Designing a small helical binder for bacterial adenylate kinase

The target was a bacterial adenylate kinase, an enzyme that transfers phosphate between adenine nucleotides. The site combined a largely hydrophobic surface of helices, strands and loops with an aromatic patch and charged residues at its margins.

Target sequence: MDRMLSFVNRLRKGATSFIFLGGIHGVGKTTLCEQIFAPAGYHCITASMLIKAYGLKTDQDKRVGDITDNQTALIEQLRYERESHNQLLLDGHYCLINNQNQFEPIDVEAFRKMNPSVFLLLKGCPKEIKKRLSKRDGKDWNQFFVTQFQTAEEKHARCVSSELKIPLKVFMYSTNQQGWSIEDD

Starting binder, a 65-residue minibinder: GDSEEELRDRLLAEKAILQYLQQDIFYALRSGSGSDDEVRELFEVYDRYLASYRAALAELRRRRR

Predicted complex (target, then binder):
Amino acid sequence: MDRMLSFVNRLRKGATSFIFLGGIHGVGKTTLCEQIFAPAGYHCITASMLIKAYGLKTDQDKRVGDITDNQTALIEQLRYERESHNQLLLDGHYCLINNQNQFEPIDVEAFRKMNPSVFLLLKGCPKEIKKRLSKRDGKDWNQFFVTQFQTAEEKHARCVSSELKIPLKVFMYSTNQQGWSIEDD
Amino acid sequence: GDSEEELRDRLLAEKAILQYLQQDIFYALRSGSGSDDEVRELFEVYDRYLASYRAALAELRRRRR
């Protein structure tokens, strides 16, 4: 906890304007944003929320040929959010599961165009993550699959950080510690 | 008319968007709490971005011939 708060305070003092936060579904990113980053002054938004809100908003009067304007509106909204908030955190993912149960990494160039000031990754114990997902979904999740998913997520986060030369900080959430800790690079 | 670079940027962004939507659909179909309307809206947004992606890709390929 103390190292987490110290790190967040350094980001605040450095006026770090844009953070990309990754971590697999069920790891606790929403809780991290609500308990740590939002109180520290970060405007926290999720990639899925933006995609759904602005994609759906323009469906009503658009033809297929006008879809370019919709994508432009989404990109302009993200730029507006970055300009309107000195401190923005985008809650997303580095790898995404597809309908074939494969982990698809997002192209590094997408992150280059986004150009965050820092990459963050939240990790957790696979057993705890499995438990949260199973409870929320009402269906059992395989712990080995959760472990593989988190491994793929971390591997790609490190790849993106290395390729773009943008720092990555890795946090670990543990129910036993009732908080977050920073892993060393 | 988009420039070639604008088409590439569009393809890059829309590929990522489709990946996020695919994951959202995956979890919505597993969740007992998602409504049929919410799932249908996700598929509609996905189909719009897929059509846009395919159009941009076809245009880029046409320019490269």

The binder's first helix made most of the contacts. Its Y20 lay among target residues A47, I51, G92, H93, L96 and I106, while its F26 and Y27 reached target W141. The second helix ran past target G55 and L56. All structures and changes in binding described here were computed, and none was measured. Each design was made from the running best and compared with it.

1. The mutations Q23→H and R30→N in the first helix, together with R48→K in the second, were predicted to be beneficial. H23 gave up glutamine's hydrogen bond to target H93 but kept the one to the I97 backbone. It also gained packing against target H93 and F149 and a backbone-to-backbone hydrogen bond with I97. N30 stayed against target W141 and added a hydrogen bond to K139, while K48 preserved the bond to the target's G55 backbone. Elsewhere, binder Q19 and F26 gained packing, and S52 lost its hydrogen bond to target Q71. A ring among aromatic neighbours and a neutral amide beside a lysine both made chemical sense, but neither was tested alone. This design became the running best.

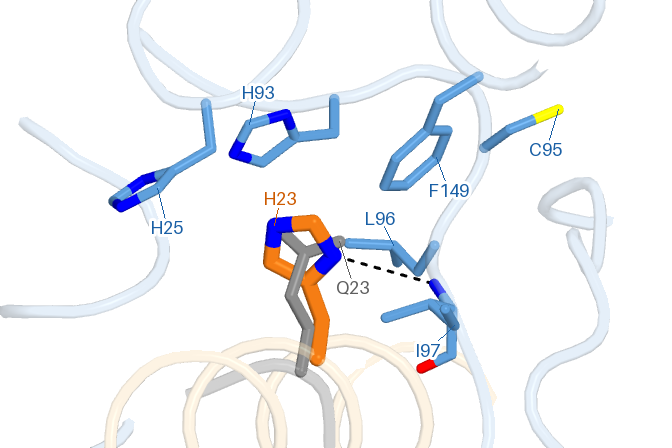
Q23→H near target H93, L96, I97 and F149, with the old side chain in gray, the new one in orange and target residues in blue. Dashes in these pictures mark polar contacts in a single prediction; the text goes by what most predictions agree on, which may be fewer bonds.

2. For R10→A, L12→S and Q19→Y, all in the first helix, the predicted effect was strongly negative. The binder could no longer be placed reliably. R10 had only grazed target T68, but L12 had rested on target D107, E109 and A110. Q19 had fitted against target L96, E104 and I106 while hydrogen bonding to the P105 backbone. Losing either the leucine's packing or the glutamine's bond could have contributed.

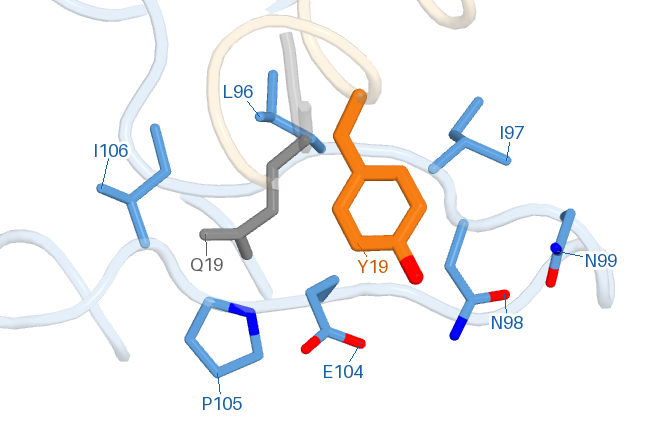
Q19→Y beside target L96, E104, P105 and I106.

3. Combining E14→T, N30→Q and V45→S was predicted to be highly deleterious, and left the binder's position uncertain. In the running best, E14 had touched target Q71, N30 had bonded to target K139, and V45, in the second helix, had covered target G55 and L56. A longer amide or a smaller, polar replacement for valine might have fitted poorly, though their effects could not be separated.

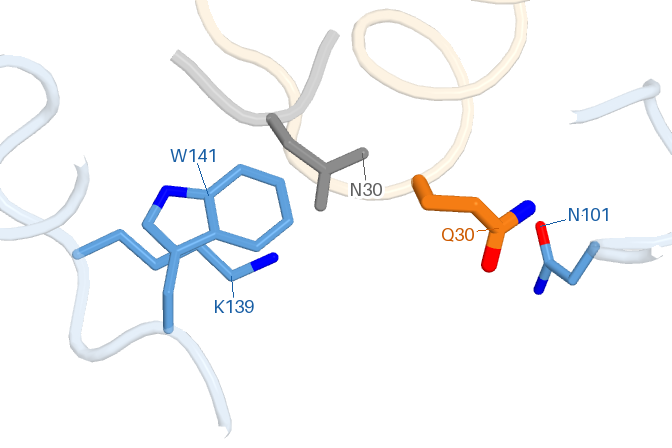
N30→Q laid onto the earlier design's pose, near target N101, K139 and W141.

4. On its own, Y49→F in the second helix was predicted to be neutral. Tyrosine had leaned on target G55, whereas phenylalanine met the hydrophobic L74, and binder R10 picked up a contact with target Q71. The hydroxyl therefore seemed dispensable, but removing it offered no advantage, and the mutation was not kept.

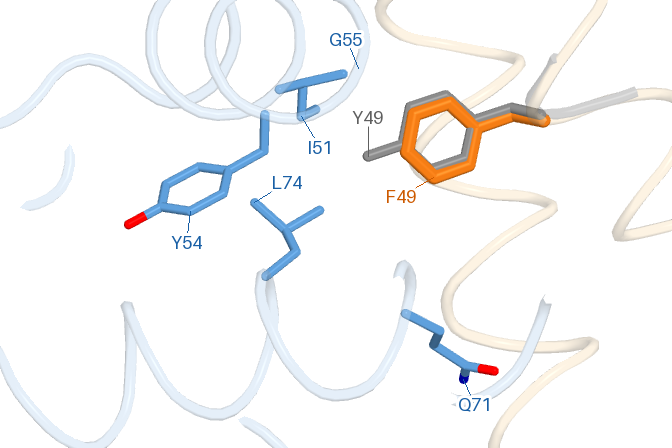
Y49→F among target I51, Y54, G55, Q71 and L74.

5. The single mutation Q19→H had a large negative predicted effect. Histidine still touched target L96 and E104 and formed a hydrogen bond to E104, but it lost the contact with I106 and the bond to the P105 backbone. Binder E41 also lost its packing against target K52. Glutamine's flexible amide probably reached the target backbone in a way the ring could not, and a new bond elsewhere did not make up for it.

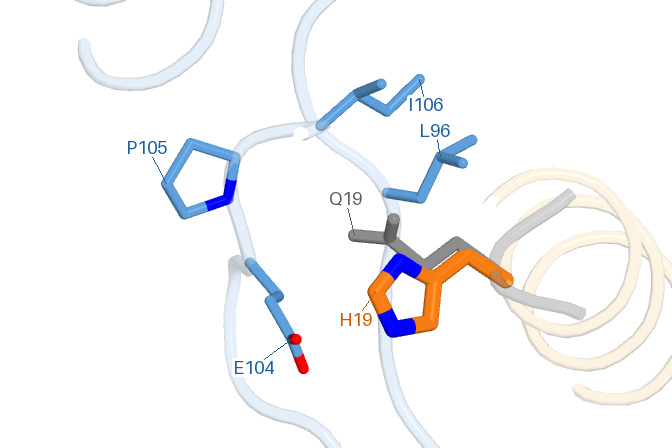
Q19→H with target L96, E104, P105 and I106.

6. A design carrying D9→E, Q19→W and S31→E was predicted to be strongly deleterious, with no dependable bound arrangement. D9 had formed a salt bridge with target K113, and S31, in the loop between the helices, had sat against target D137. Tryptophan removed the amide at position 19, and glutamate at 31 may have brought like charges together. Either was a plausible cause.

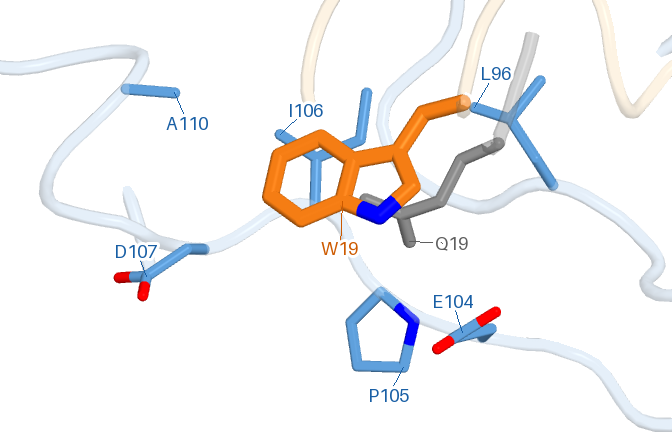
Q19→W superimposed on the earlier design's pose, near target L96, E104, P105 and I106.

7. With L42→I in the second helix, the predicted effect was sharply negative, and the binder had no well-defined placement. Leucine had made only marginal contact with target K52, so the contacts did not explain the result. Isoleucine branches closer to the backbone and might have disturbed the binder's own helix packing, but that remained conjecture.

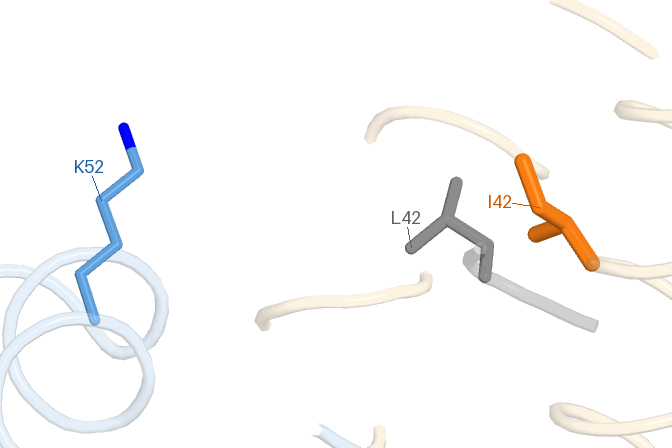
L42→I beside target K52.

8. D9→Q, early in the first helix, was predicted to be neutral. The salt bridge to target K113 became a hydrogen bond to the same lysine. This suggested that a polar partner was enough at this edge of the site, even without a negative charge. The running best retained D9.

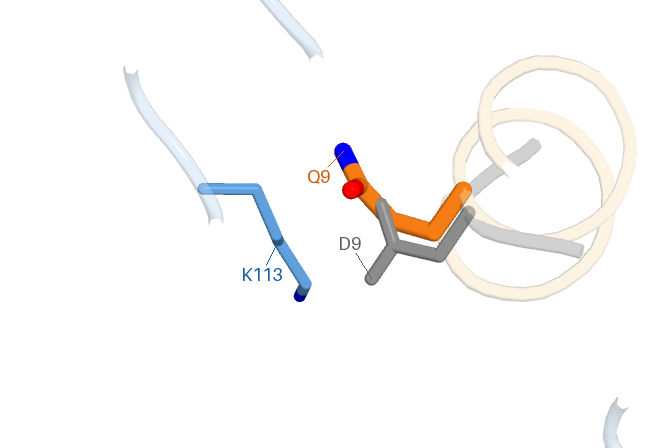
D9→Q next to target K113.

9. Together, L12→Y, Y27→Q and N30→Q had a strongly negative predicted effect. No trustworthy model of the complex emerged. Y27 had nestled against target H25, W141 and F149, an aromatic cluster that glutamine would probably cover less well. However, the design also enlarged the residue beside target A110 and lengthened the amide that had bonded to target K139, so the loss could not be assigned to one position.

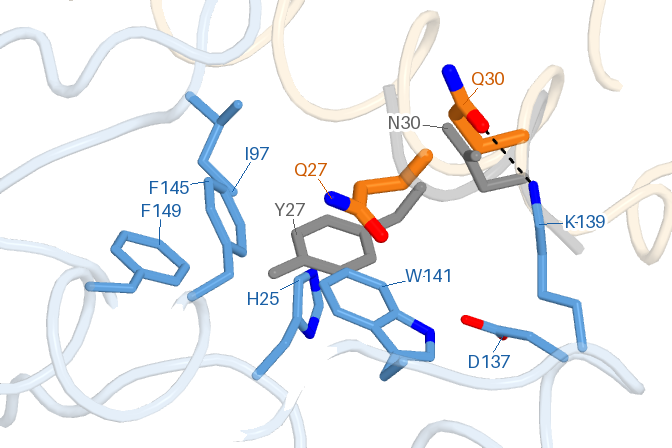
Y27→Q and N30→Q near target H25, K139, W141 and F149.

10. The set Y20→M, Y27→R and L42→F was predicted to be severely deleterious, and the binding geometry was unresolved. Y20 had combined broad hydrophobic packing with a hydrogen bond to the backbone of target H93, and methionine offered neither its ring nor its hydroxyl. That was a likely cost, although the design also replaced the ring facing target W141 and altered the already sensitive position 42.

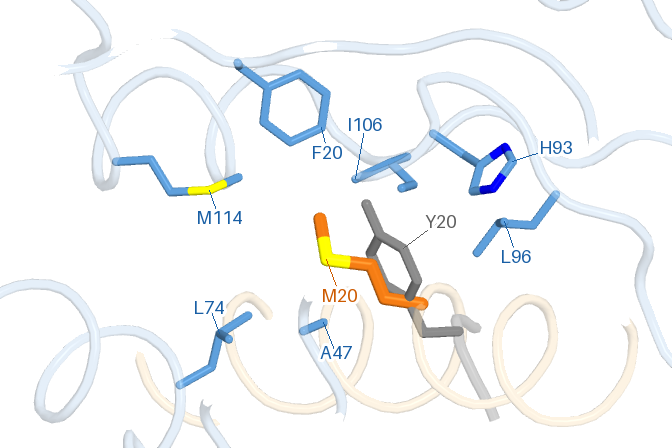
Y20→M among target F20, A47, L74, H93, L96 and I106.

11. For S52→A in the second helix, the predicted effect was large and negative, with no convincing placement of the binder. In the running best, serine had lain against target I67. Its hydrogen bond to target Q71 had already disappeared in design 1, so the loss of that bond could not be the reason. The contacts left this result unexplained.

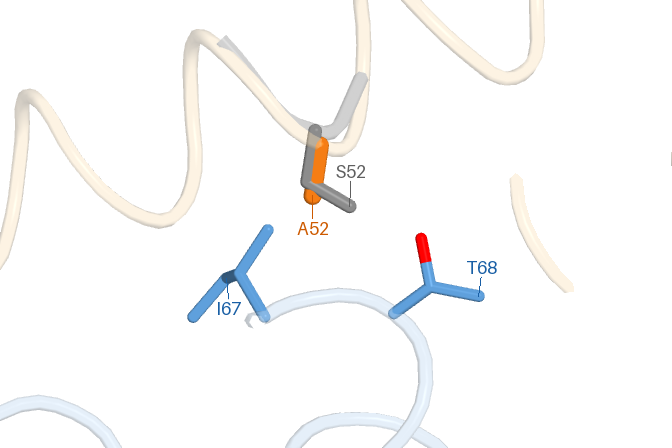
S52→A laid onto the earlier design's pose, beside target I67 and T68.

12. Introducing D9→E, A16→Q and E41→P was predicted to be highly deleterious. E9 kept the salt bridge to target K113, and Q16 reached target L74 and I106, where alanine had scarcely met I106. In the second helix, P41 lost glutamate's salt bridge to target K52 and its packing against K52 and L56. The binder shifted, and its V45 came away from target L56. Proline may have distorted the helix, or the larger residue at 16 may have displaced the binder.

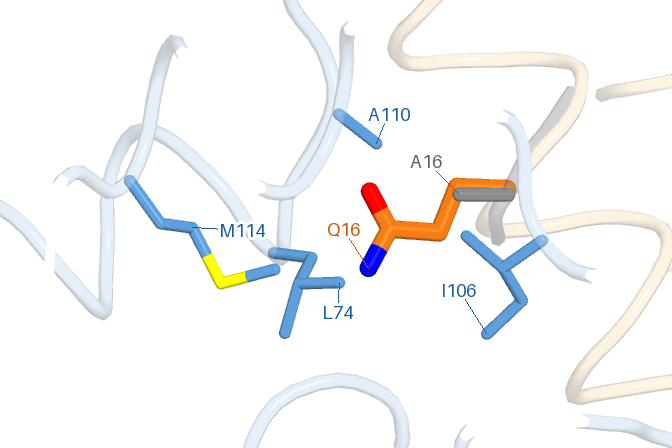
A16→Q with target L74, I106, A110 and M114.

13. Tried alone, Q19→W had a strongly negative predicted effect. The binder adopted a different pose, in which tryptophan lay among target F20, A47, L90, G92, H93 and I106 and bonded to the H93 backbone. This was much of the pocket that binder Y20 had occupied, and the bond to target P105 was gone. The bulky ring apparently found its contacts at the expense of the original arrangement.

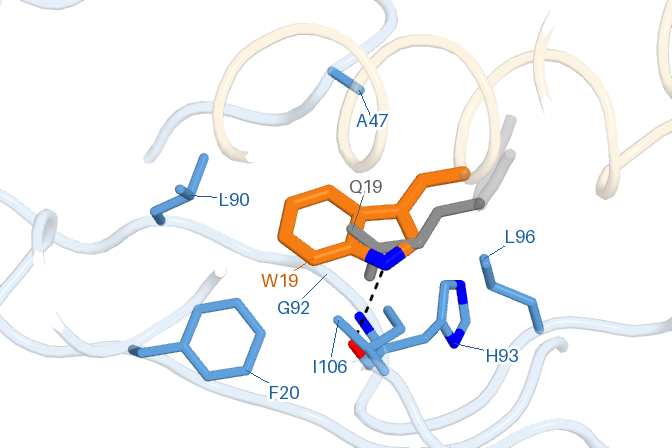
Q19→W with the old binder laid onto the new pose, near target F20, A47, L90, G92, H93 and I106.

14. The combination of I17→V, L42→Q and E44→T was predicted to be very deleterious. V17 still met target I51 and L74, while positions 42 and 44 lost their faint contacts with target K52 and L56. Unchanged residues were affected too: binder H23 lost its backbone-to-backbone bond with target I97, and binder E41 lost its salt bridge to target K52. The mutations may have subtly changed how both helices sat.

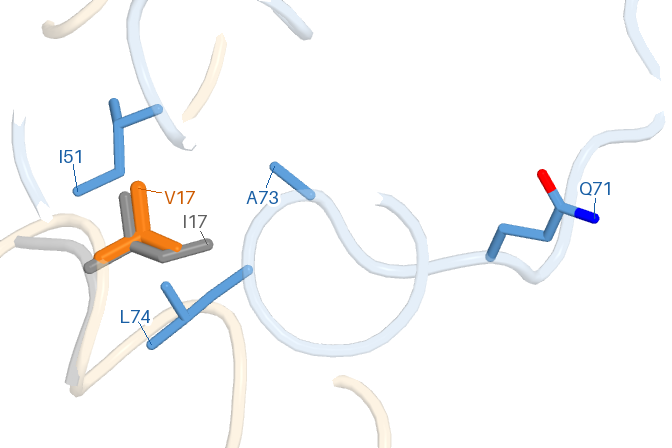
I17→V near target I51, Q71, A73 and L74.

15. In the connecting loop, G32→V was predicted to be beneficial. Valine preserved glycine's backbone-to-backbone hydrogen bond with target D137 and added packing against G138. A target glycine leaves its backbone exposed, which plausibly suited a compact hydrophobic neighbour, and valine may also have made the binder's loop less flexible. This design became the running best.

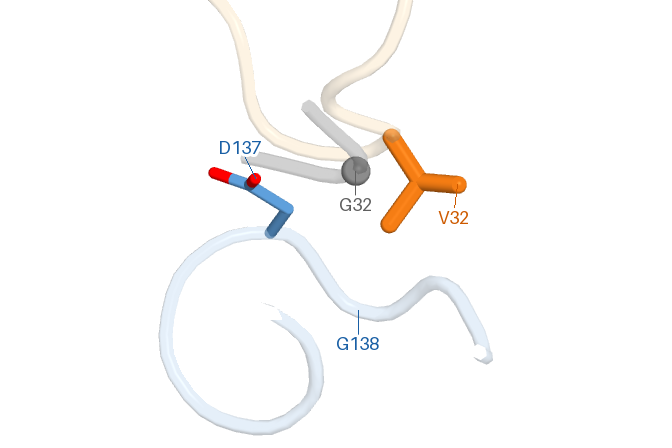
G32→V beside target D137 and G138.

16. R10→T in the first helix was predicted to be neutral. Arginine had only brushed target T68 and T72, and the shorter threonine settled against Q71 instead. Exchanging these peripheral contacts seemed to matter little, and the mutation was not carried forward.

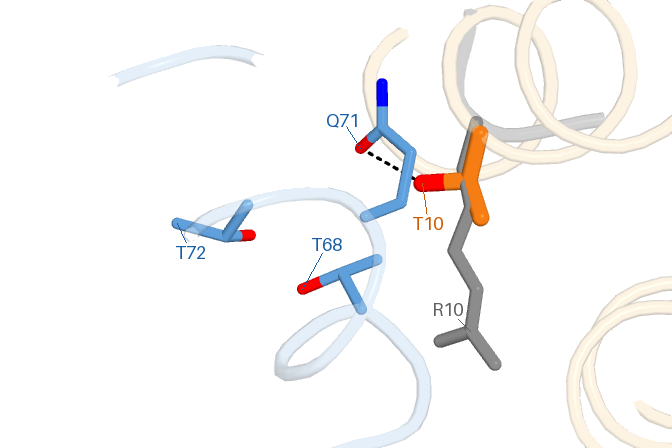
R10→T with target T68, Q71 and T72.

17. The predicted effect of V45→R in the second helix was negative. Valine had rested against target G55, whereas arginine lost that contact and only skimmed K52. A long, positively charged side chain was probably a poor substitute for compact packing, particularly near a lysine. The running best kept V45.

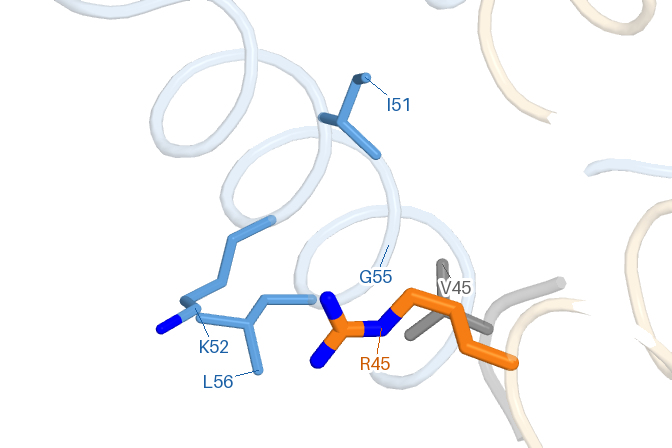
V45→R near target I51, K52, G55 and L56.

The best design overall was design 15, which carried Q23→H, R30→N, R48→K and G32→V. Its predicted binding was far better than that of the starting design, and its interface was modelled with confidence.

Final sequence: GDSEEELRDRLLAEKAILQYLQHDIFYALNSVSGSDDEVRELFEVYDKYLASYRAALAELRRRRR

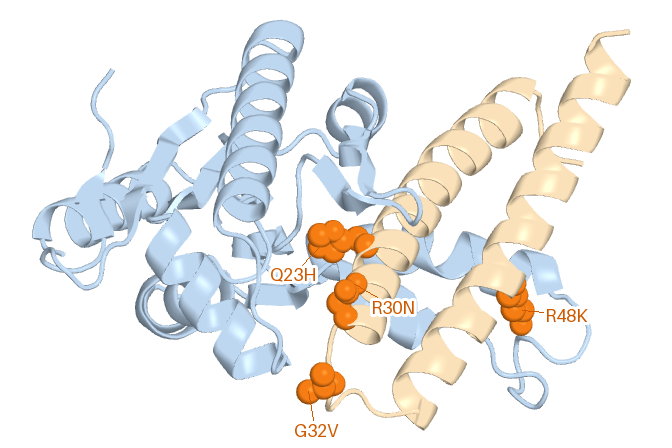
The whole final complex, with the target in pale blue, the binder in pale orange and the side chains that differ from the start as orange spheres.

So what did this target want from a binder? The predictions favored a helix that combined hydrophobic packing with hydrogen bonds to the target backbone, from binder Q19 to P105, Y20 to H93 and H23 to I97. Around these, binder I17 and L21 covered target I51, binder D24 bonded to target S48, and the rings of binder F26 and Y27 met the aromatic patch around target W141. The favored design also had a short amide at 30 facing target K139, and valine at 32 against target G138, the only gain traced to a single mutation. Position 9 accepted either aspartate or glutamine opposite target K113, and positions 10 and 49 allowed some latitude.

The predictions argued against rings in place of glutamine at 19 and against arginine in place of valine at 45. Replacing the tyrosines at 20 and 27 or putting proline at 41 also looked risky, though that evidence came only from combined mutations. Finally, they favored keeping L42 and S52, where even conservative changes carried large predicted costs despite little contact with the target.